User: How can a nanobody grip a surface where hydrophobic side chains lie among charged residues and exposed backbone? My target is an orphan protein from Gammaproteobacteria, possibly one domain of it.

Target: MASDPDKLLKQHPGLTHSELQKVTSHVQREKDEWFLNTVMIEGHSVPFKFKRKKAYKSLTDARVNLTYYPEVETVAGFKVEIMHVVRIKKS

Starting nanobody: EVQVVESGGGLVQPGGSLRLSCAASGFSFDDDDVFVGWYRQAPGNQHERVAIIASEEQKHYPDSVKGRFTISRDNAKNTGYLQMNSLKSEDTAVYYCATIKIISGSGLESYWGQGTQVTVSS

Modelled complex:
């Protein structure tokens, strides 16, 4: 029986969940009453980004569980891959 | 068993509005471990995620709908919503709700509705 291609695609929400990931750096900036966060995760070559209404204590050297999806940004005219973080919590 | 049912689709003029609902049963929504996502697919295209919510502060949209669509949810009713304003013909698609649960150590489980048609006729 041939599978419906739409049914196969519906089983993949395009999100990745990873646990016990080490944060190697955390940069936080305030803009327009949001705190914009960029974290680097050991073993990943692209930045993980999220924003919050409250400042976070630095996550550097912490282990985190996070849920994310890839996106392309334009930075200074170049297209670069980043990870949008939907959820991040210390492990 | 988890069930997800979308409603609220229909035919609308360009510039119009629709509000989609996503009723779930078989588990409870919460702001820790459950996301609600809205996806759409037009004929001949791949699925596109148009909104995802983890909490009131954790809503995400692609540029194609940002400023026009608003995702929300009511955890007490196990229901997610998508408010779609300023609709364009390019928004014509079948819209699917996914409820997505974090499974500790195992990743994610997702549960999908059958879809609701949105047609923006010009």

Reply: It has to cover the greasy patches while leaving polar groups with partners or water. All structures and outcomes here are computed predictions, not measurements. Each candidate is compared with its parent, the best design so far.

User: In the binder's CDR3, Gly107 grazes target His17, Leu108 rests on target Leu15, His17 and Thr67, and Ser110 meets target Pro13. Can you tell me how binding shifts, if at all, with Gly107→Ser/Leu108→Ile/Ser110→Ile?

Reply: Predicted binding shifts sharply downward. No reliable pose emerges, so contacts cannot show which change is responsible.

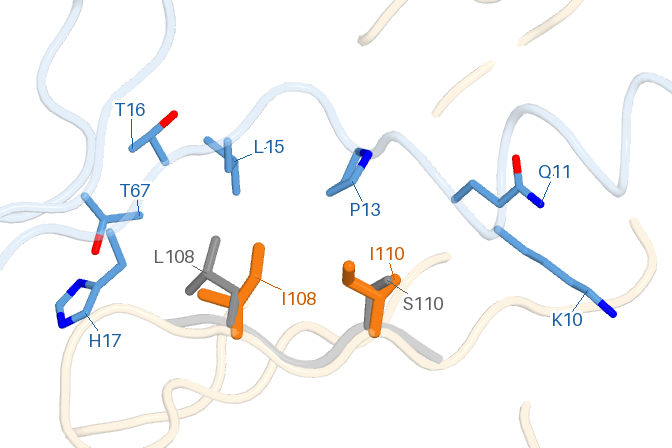
Leu108→Ile/Ser110→Ile near target Pro13, Leu15 and His17, with old side chains gray, new ones orange and target residues blue. Throughout, dashed lines are the polar contacts of just the one model drawn; the text goes by what most predictions agree on, which may be fewer bonds.

User: Binder Asp33 forms a salt bridge with target Arg87. Should I expect Asp33→Gln/Gly107→Ala to boost binding?

Reply: No, expect about the same. Gln33 only brushes Arg87, Ala107 has no steady contact, and binder Gln58 loses its hydrogen bond to target Arg52. The salt bridge seems dispensable, and the parent stays.

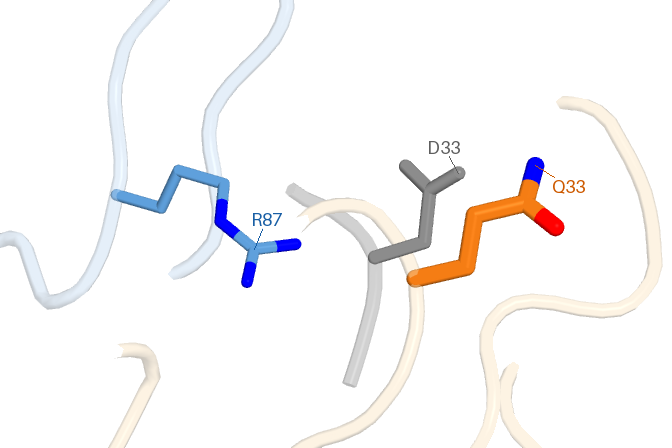
Asp33→Gln beside target Arg87.

User: Would ordering Gly107→Arg/Ser110→Ala, at the positions beside target His17 and Pro13, give me a better binder?

Reply: Yes, a better one is predicted, and it becomes the parent. Arg107 still grazes His17 and Ala110 still meets Pro13, so the contacts leave the gain unexplained.

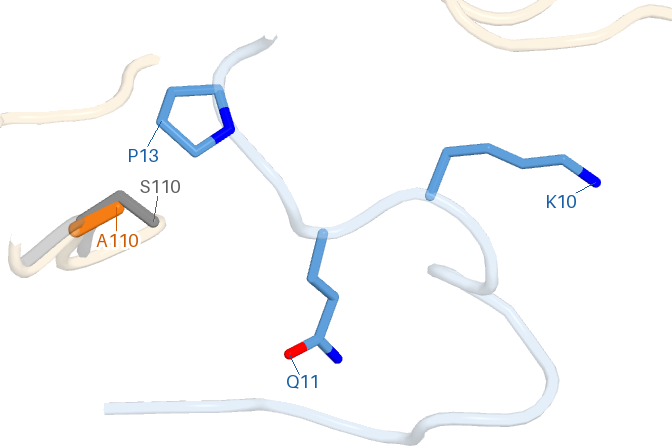
Ser110→Ala near target Lys10, Gln11 and Pro13.

User: Phe35 in CDR1 lies against target Thr67, Val86 and Arg87, while Ile103 in CDR3 has no steady partner. What happens with Phe35→Ile/Ile103→Leu?

Reply: Predicted binding goes up, and both changes carry forward. Ile35 contacts target Leu15, Thr67 and Val86, and Leu103 skims target His17 and Glu19. Relative to the parent, binder Gly105 and Ser106 gain backbone hydrogen bonds to Glu19, and Leu108 reaches target Thr16. Better hydrophobic fit or a better seated loop could be responsible.

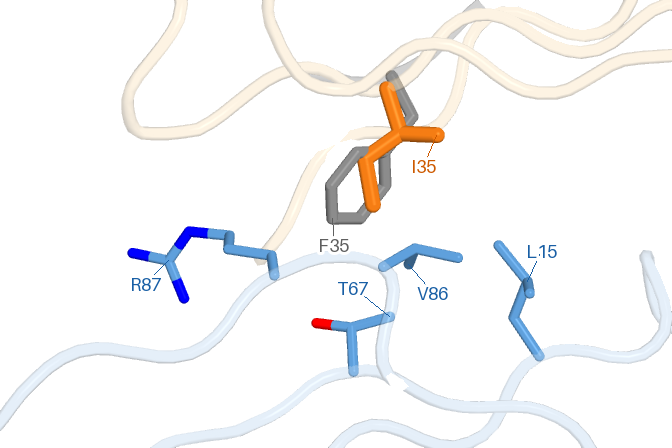
Phe35→Ile among target Leu15, Thr67, Val86 and Arg87.

User: Binder Ile35 now covers that patch, and Ser106 hydrogen-bonds with target Glu19. Does Ile35→His/Ser106→Pro enhance binding?

Reply: No, it greatly reduces modelled binding. His35 trades target Leu15 for Arg87, which binder Ile102 leaves, and Pro106 loses the Glu19 bonds. Proline has neither a backbone NH nor a hydroxyl, which may matter alongside histidine's polarity.

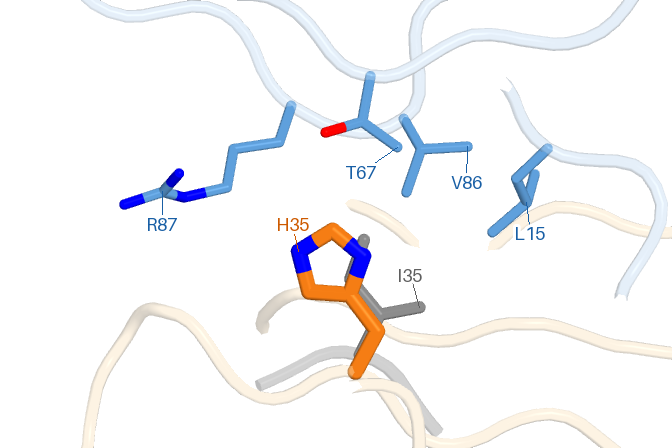
Ile35→His among target Leu15, Thr67, Val86 and Arg87.

User: Ile52 in CDR2 touches target Val86, Ile100 in CDR3 touches target Pro13, and Ser106 holds target Glu19. How does binding shift with Ile52→Met/Ile100→Pro/Ser106→Leu?

Reply: It shifts far downward in the prediction, leaving no dependable pose. Proline might distort the base of CDR3, and leucine lacks serine's hydroxyl, but no change is isolated.

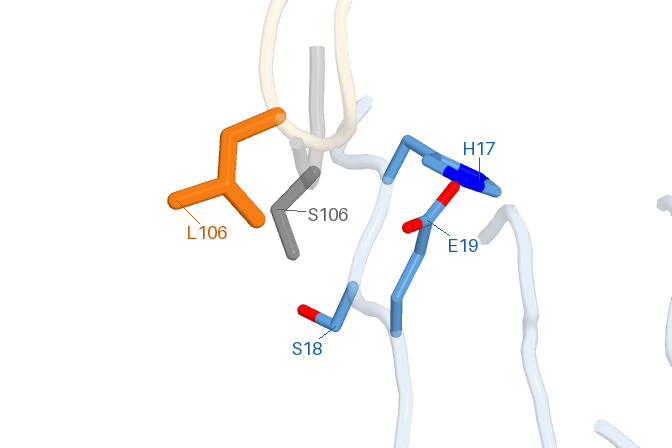
Ser106→Leu near target His17, Ser18 and Glu19.

User: Binder Asp32 pairs with target Lys89 and bonds through its backbone to Arg87. Binder Gly105 bonds to target Glu19, and Leu108 lies along the same target strand. Should I expect a boost from Asp32→Trp/Gly105→Asn/Leu108→Tyr?

Reply: No, expect a steep decline. The nanobody cannot be placed with confidence, perhaps because a salt bridge disappears while all three positions grow bulkier.

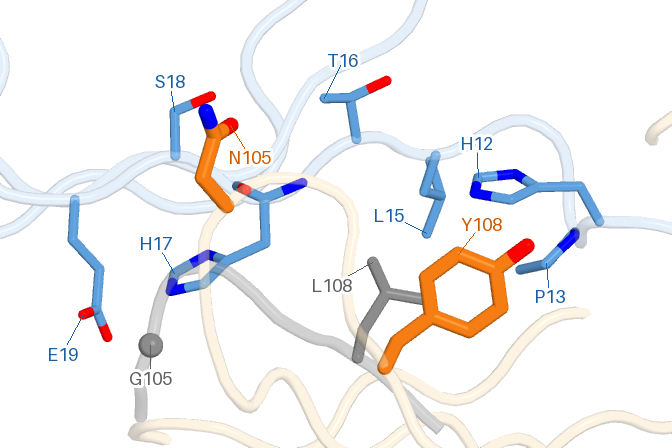
Gly105→Asn/Leu108→Tyr laid onto the parent's pose, near target Leu15, His17 and Glu19.

User: With Ser106 bonded to target Glu19, and Leu108 against target Leu15, Thr16, His17 and Thr67, would ordering Ser106→Asn/Leu108→Ala give me a better binder?

Reply: No, a much worse one is predicted. Asn106 keeps a bond to the Glu19 backbone and binder Ile102 gains Thr67, but Ala108 merely brushes His17. Losing leucine's packing is the likeliest cause.

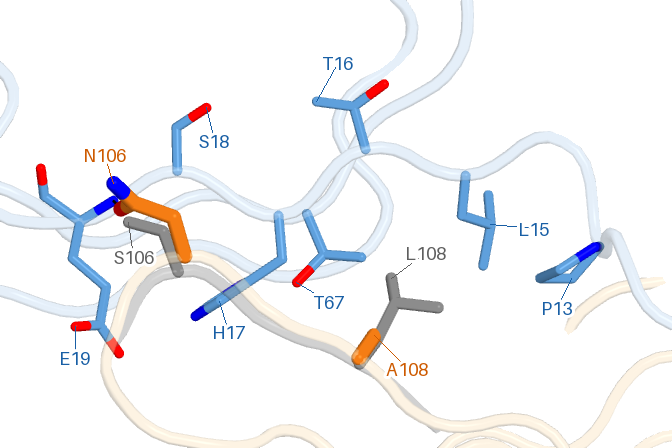
Ser106→Asn/Leu108→Ala near target Leu15, His17, Glu19 and Thr67.

User: Binder Leu103 skims target His17 and Glu19, and the Gly105 backbone bonds to the latter. What happens with Leu103→Thr/Gly105→Arg?

Reply: Computed binding goes down. Neither new residue holds a contact, and binder Ser106 also loses its Glu19 bonds. Glycine may permit a loop shape that arginine disfavors.

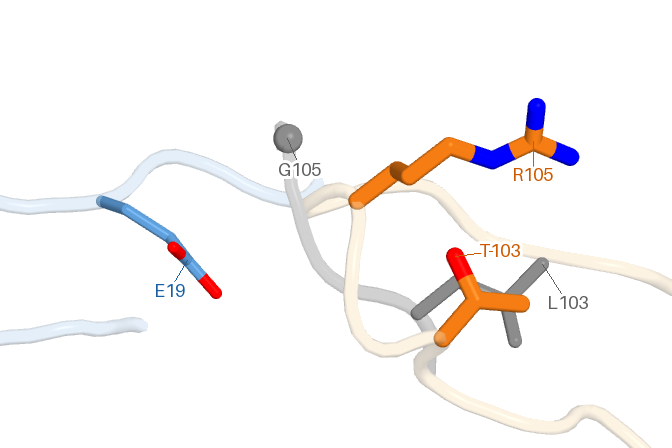
Leu103→Thr/Gly105→Arg beside target Glu19.

User: Ala54 in CDR2 touches target Val86, while Asp32 and Leu108 engage target Lys89 and the Leu15 patch. Does Asp32→Ser/Ala54→Lys/Leu108→Val enhance binding?

Reply: No, predicted binding is much reduced, with no trustworthy pose. Removing an acid and adding lysine near target Arg87 and Lys89 may be unfavorable, and valine may be too short.

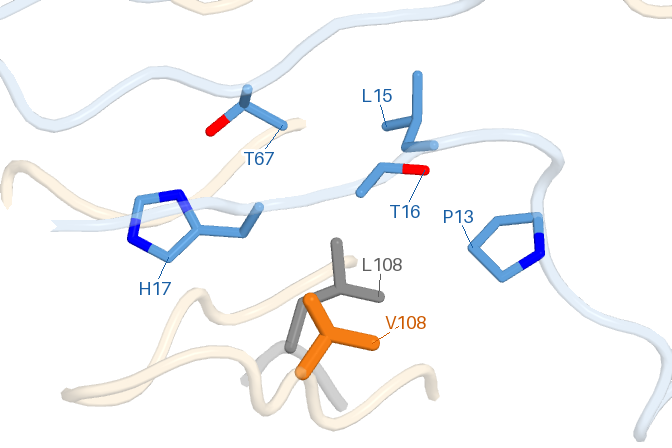
Leu108→Val laid onto the parent's pose, near target Leu15, His17 and Thr67.

User: In CDR2, Glu57 meets target Lys53, and His60 meets target Tyr69 and Val86. Binder Leu103 makes only glancing contact. How does binding shift with Glu57→Trp/His60→Trp/Leu103→Arg?

Reply: It shifts steeply downward in the model. Trp60 hydrogen-bonds to target His84 and keeps Val86, while Trp57 and Arg103 touch the target only lightly. These contacts do not explain so large a drop.

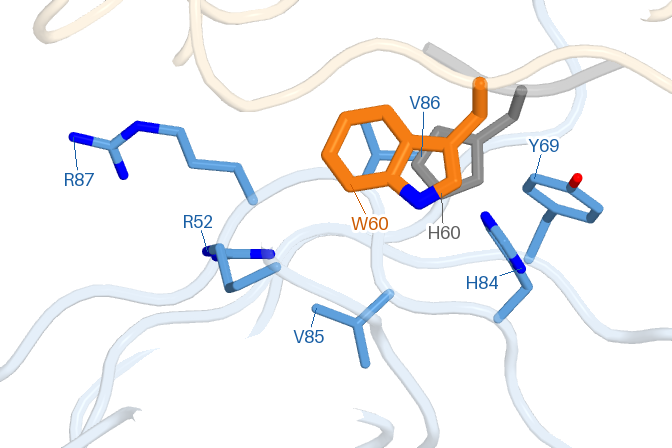
His60→Trp near target Tyr69, His84 and Val86.

User: Binder Asp33 now only grazes target Arg87, while Ala54 rests on target Val86 and Gln58 brushes it. Would ordering Asp33→Asn/Ala54→Val/Gln58→Asn give me a better binder?

Reply: Yes, this candidate is predicted to be better and becomes the parent. Val54 sits against Val86, Asn58 bonds to that residue's backbone, and binder His60 gains a bond to target His84. Asn33 has no steady contact, and binder Glu57 leaves target Lys53. A closer CDR2 fit plausibly helps, though the changes share the credit.

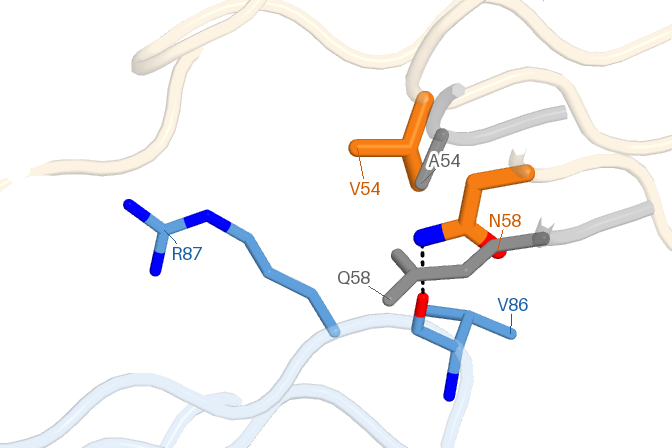
Ala54→Val/Gln58→Asn beside target Val86 and Arg87.

User: Binder Ile35 contacts target Leu15 and Thr67, and Ala110 contacts target Pro13. Should I expect Ile35→Leu/Ala110→Ser to boost binding?

Reply: No, expect little difference, so the parent stays. Leu35 touches its patch more loosely, Ser110 keeps Pro13, and binder Ile52 leaves target Val86. These modest swaps seem tolerated together.

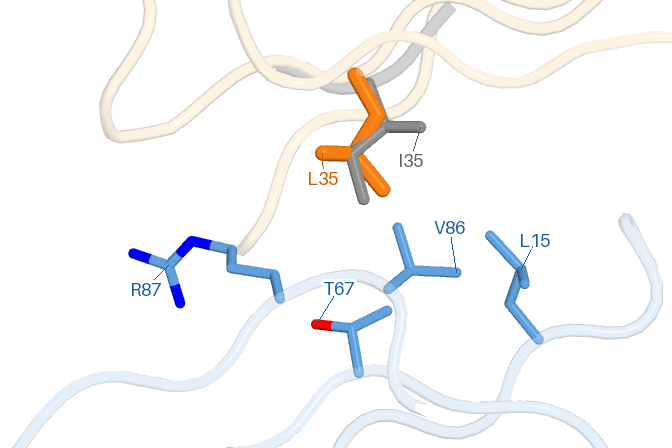
Ile35→Leu among target Leu15, Thr67, Val86 and Arg87.

User: Binder Ser106 bonds to the target's Glu19 backbone, and Leu108 covers target Leu15 and His17. What happens with Ser106→Ile/Leu108→Phe?

Reply: Predicted binding falls a long way. Phe108 keeps both partners and adds target Pro13, and binder Trp112 reaches target Gln11, but Ile106 loses the hydrogen bond. Extra packing may not repay that loss, or the ring may fit poorly.

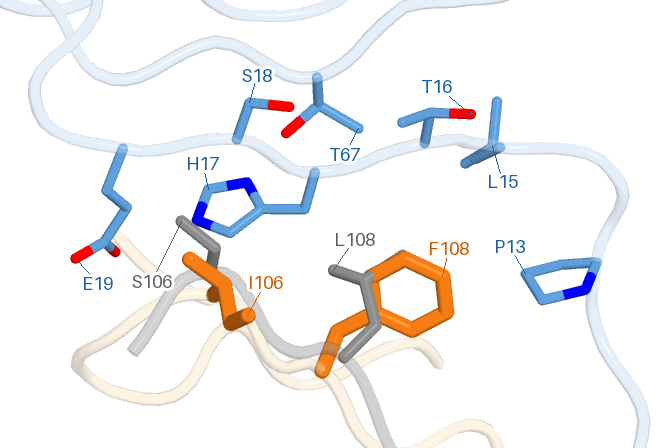
Ser106→Ile/Leu108→Phe near target Pro13, Leu15, His17 and Glu19.

User: In CDR3, Ile100 rests on target Pro13 and Ser104 grazes target Glu19. Does Ile100→Tyr/Ser104→His enhance binding?

Reply: No, modelled binding is essentially unaltered, and neither change is kept. His104 still grazes Glu19. Tyr100 bonds to the Pro13 backbone and reaches target Leu15, but binder Tyr39 loses its own hold on Pro13, so one tyrosine seems to replace the other.

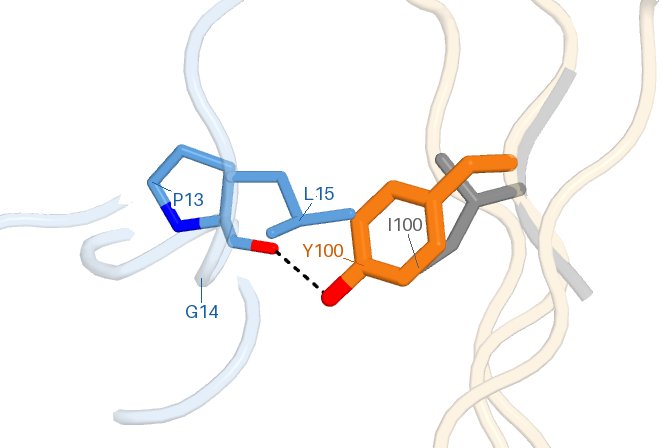
Ile100→Tyr beside target Pro13, Gly14 and Leu15.

User: Binder Val54 contacts target Val86, and Ile102 in CDR3 spans target His17 and Arg87. Would ordering Val54→Ala/Ile102→Thr give me a better binder?

Reply: No, an equivalent one is predicted, so the parent remains. Thr102 keeps only His17, while the Ala54 backbone bonds to Arg87 and binder Arg49, Ser106 and Leu108 add contacts. Gains and losses may cancel.

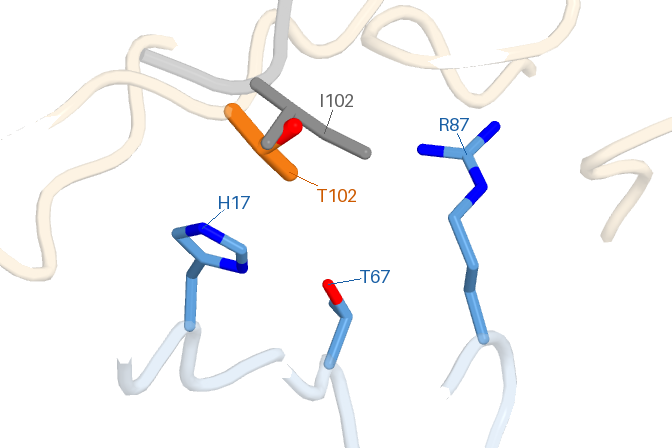
Ile102→Thr near target His17, Thr67 and Arg87.

User: Which design is best overall, and what does this target want?

Reply: The best carries Asp33→Asn/Phe35→Ile/Ala54→Val/Gln58→Asn/Ile103→Leu/Gly107→Arg/Ser110→Ala. It has a confidently modelled interface and is predicted to bind far better than the start.

Its sequence: EVQVVESGGGLVQPGGSLRLSCAASGFSFDDDNVIVGWYRQAPGNQHERVAIIVSEENKHYPDSVKGRFTISRDNAKNTGYLQMNSLKSEDTAVYYCATIKILSGSRLEAYWGQGTQVTVSS

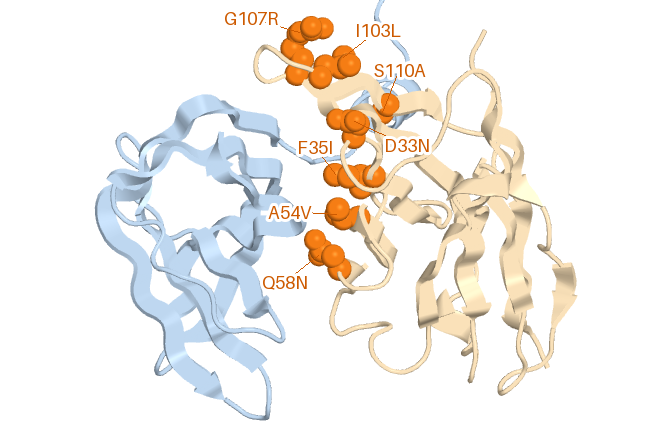
The final complex, with the target pale blue, the binder pale orange and side chains that differ from the start as orange spheres.

The predictions favor aliphatic packing bordered by hydrogen bonds involving backbone. On the binder, that means Leu108 over target Leu15 and His17, isoleucine or leucine at 35, and a small residue at 110 beside target Pro13, which framework Tyr39 and Trp112 also hold. Binder Gly105 and Ser106 secure target Glu19. Around target Val86, the favored set is valine or alanine at 54 with Asn58 and His60, while binder Asp32 keeps its salt bridge to target Lys89.

The predictions disfavor replacing binder Leu108, Gly105 or Ser106, putting proline at 100 or 106, and adding tryptophans at the CDR1 and CDR2 positions tried. Each of those changes comes with others, so the individual costs remain inferences.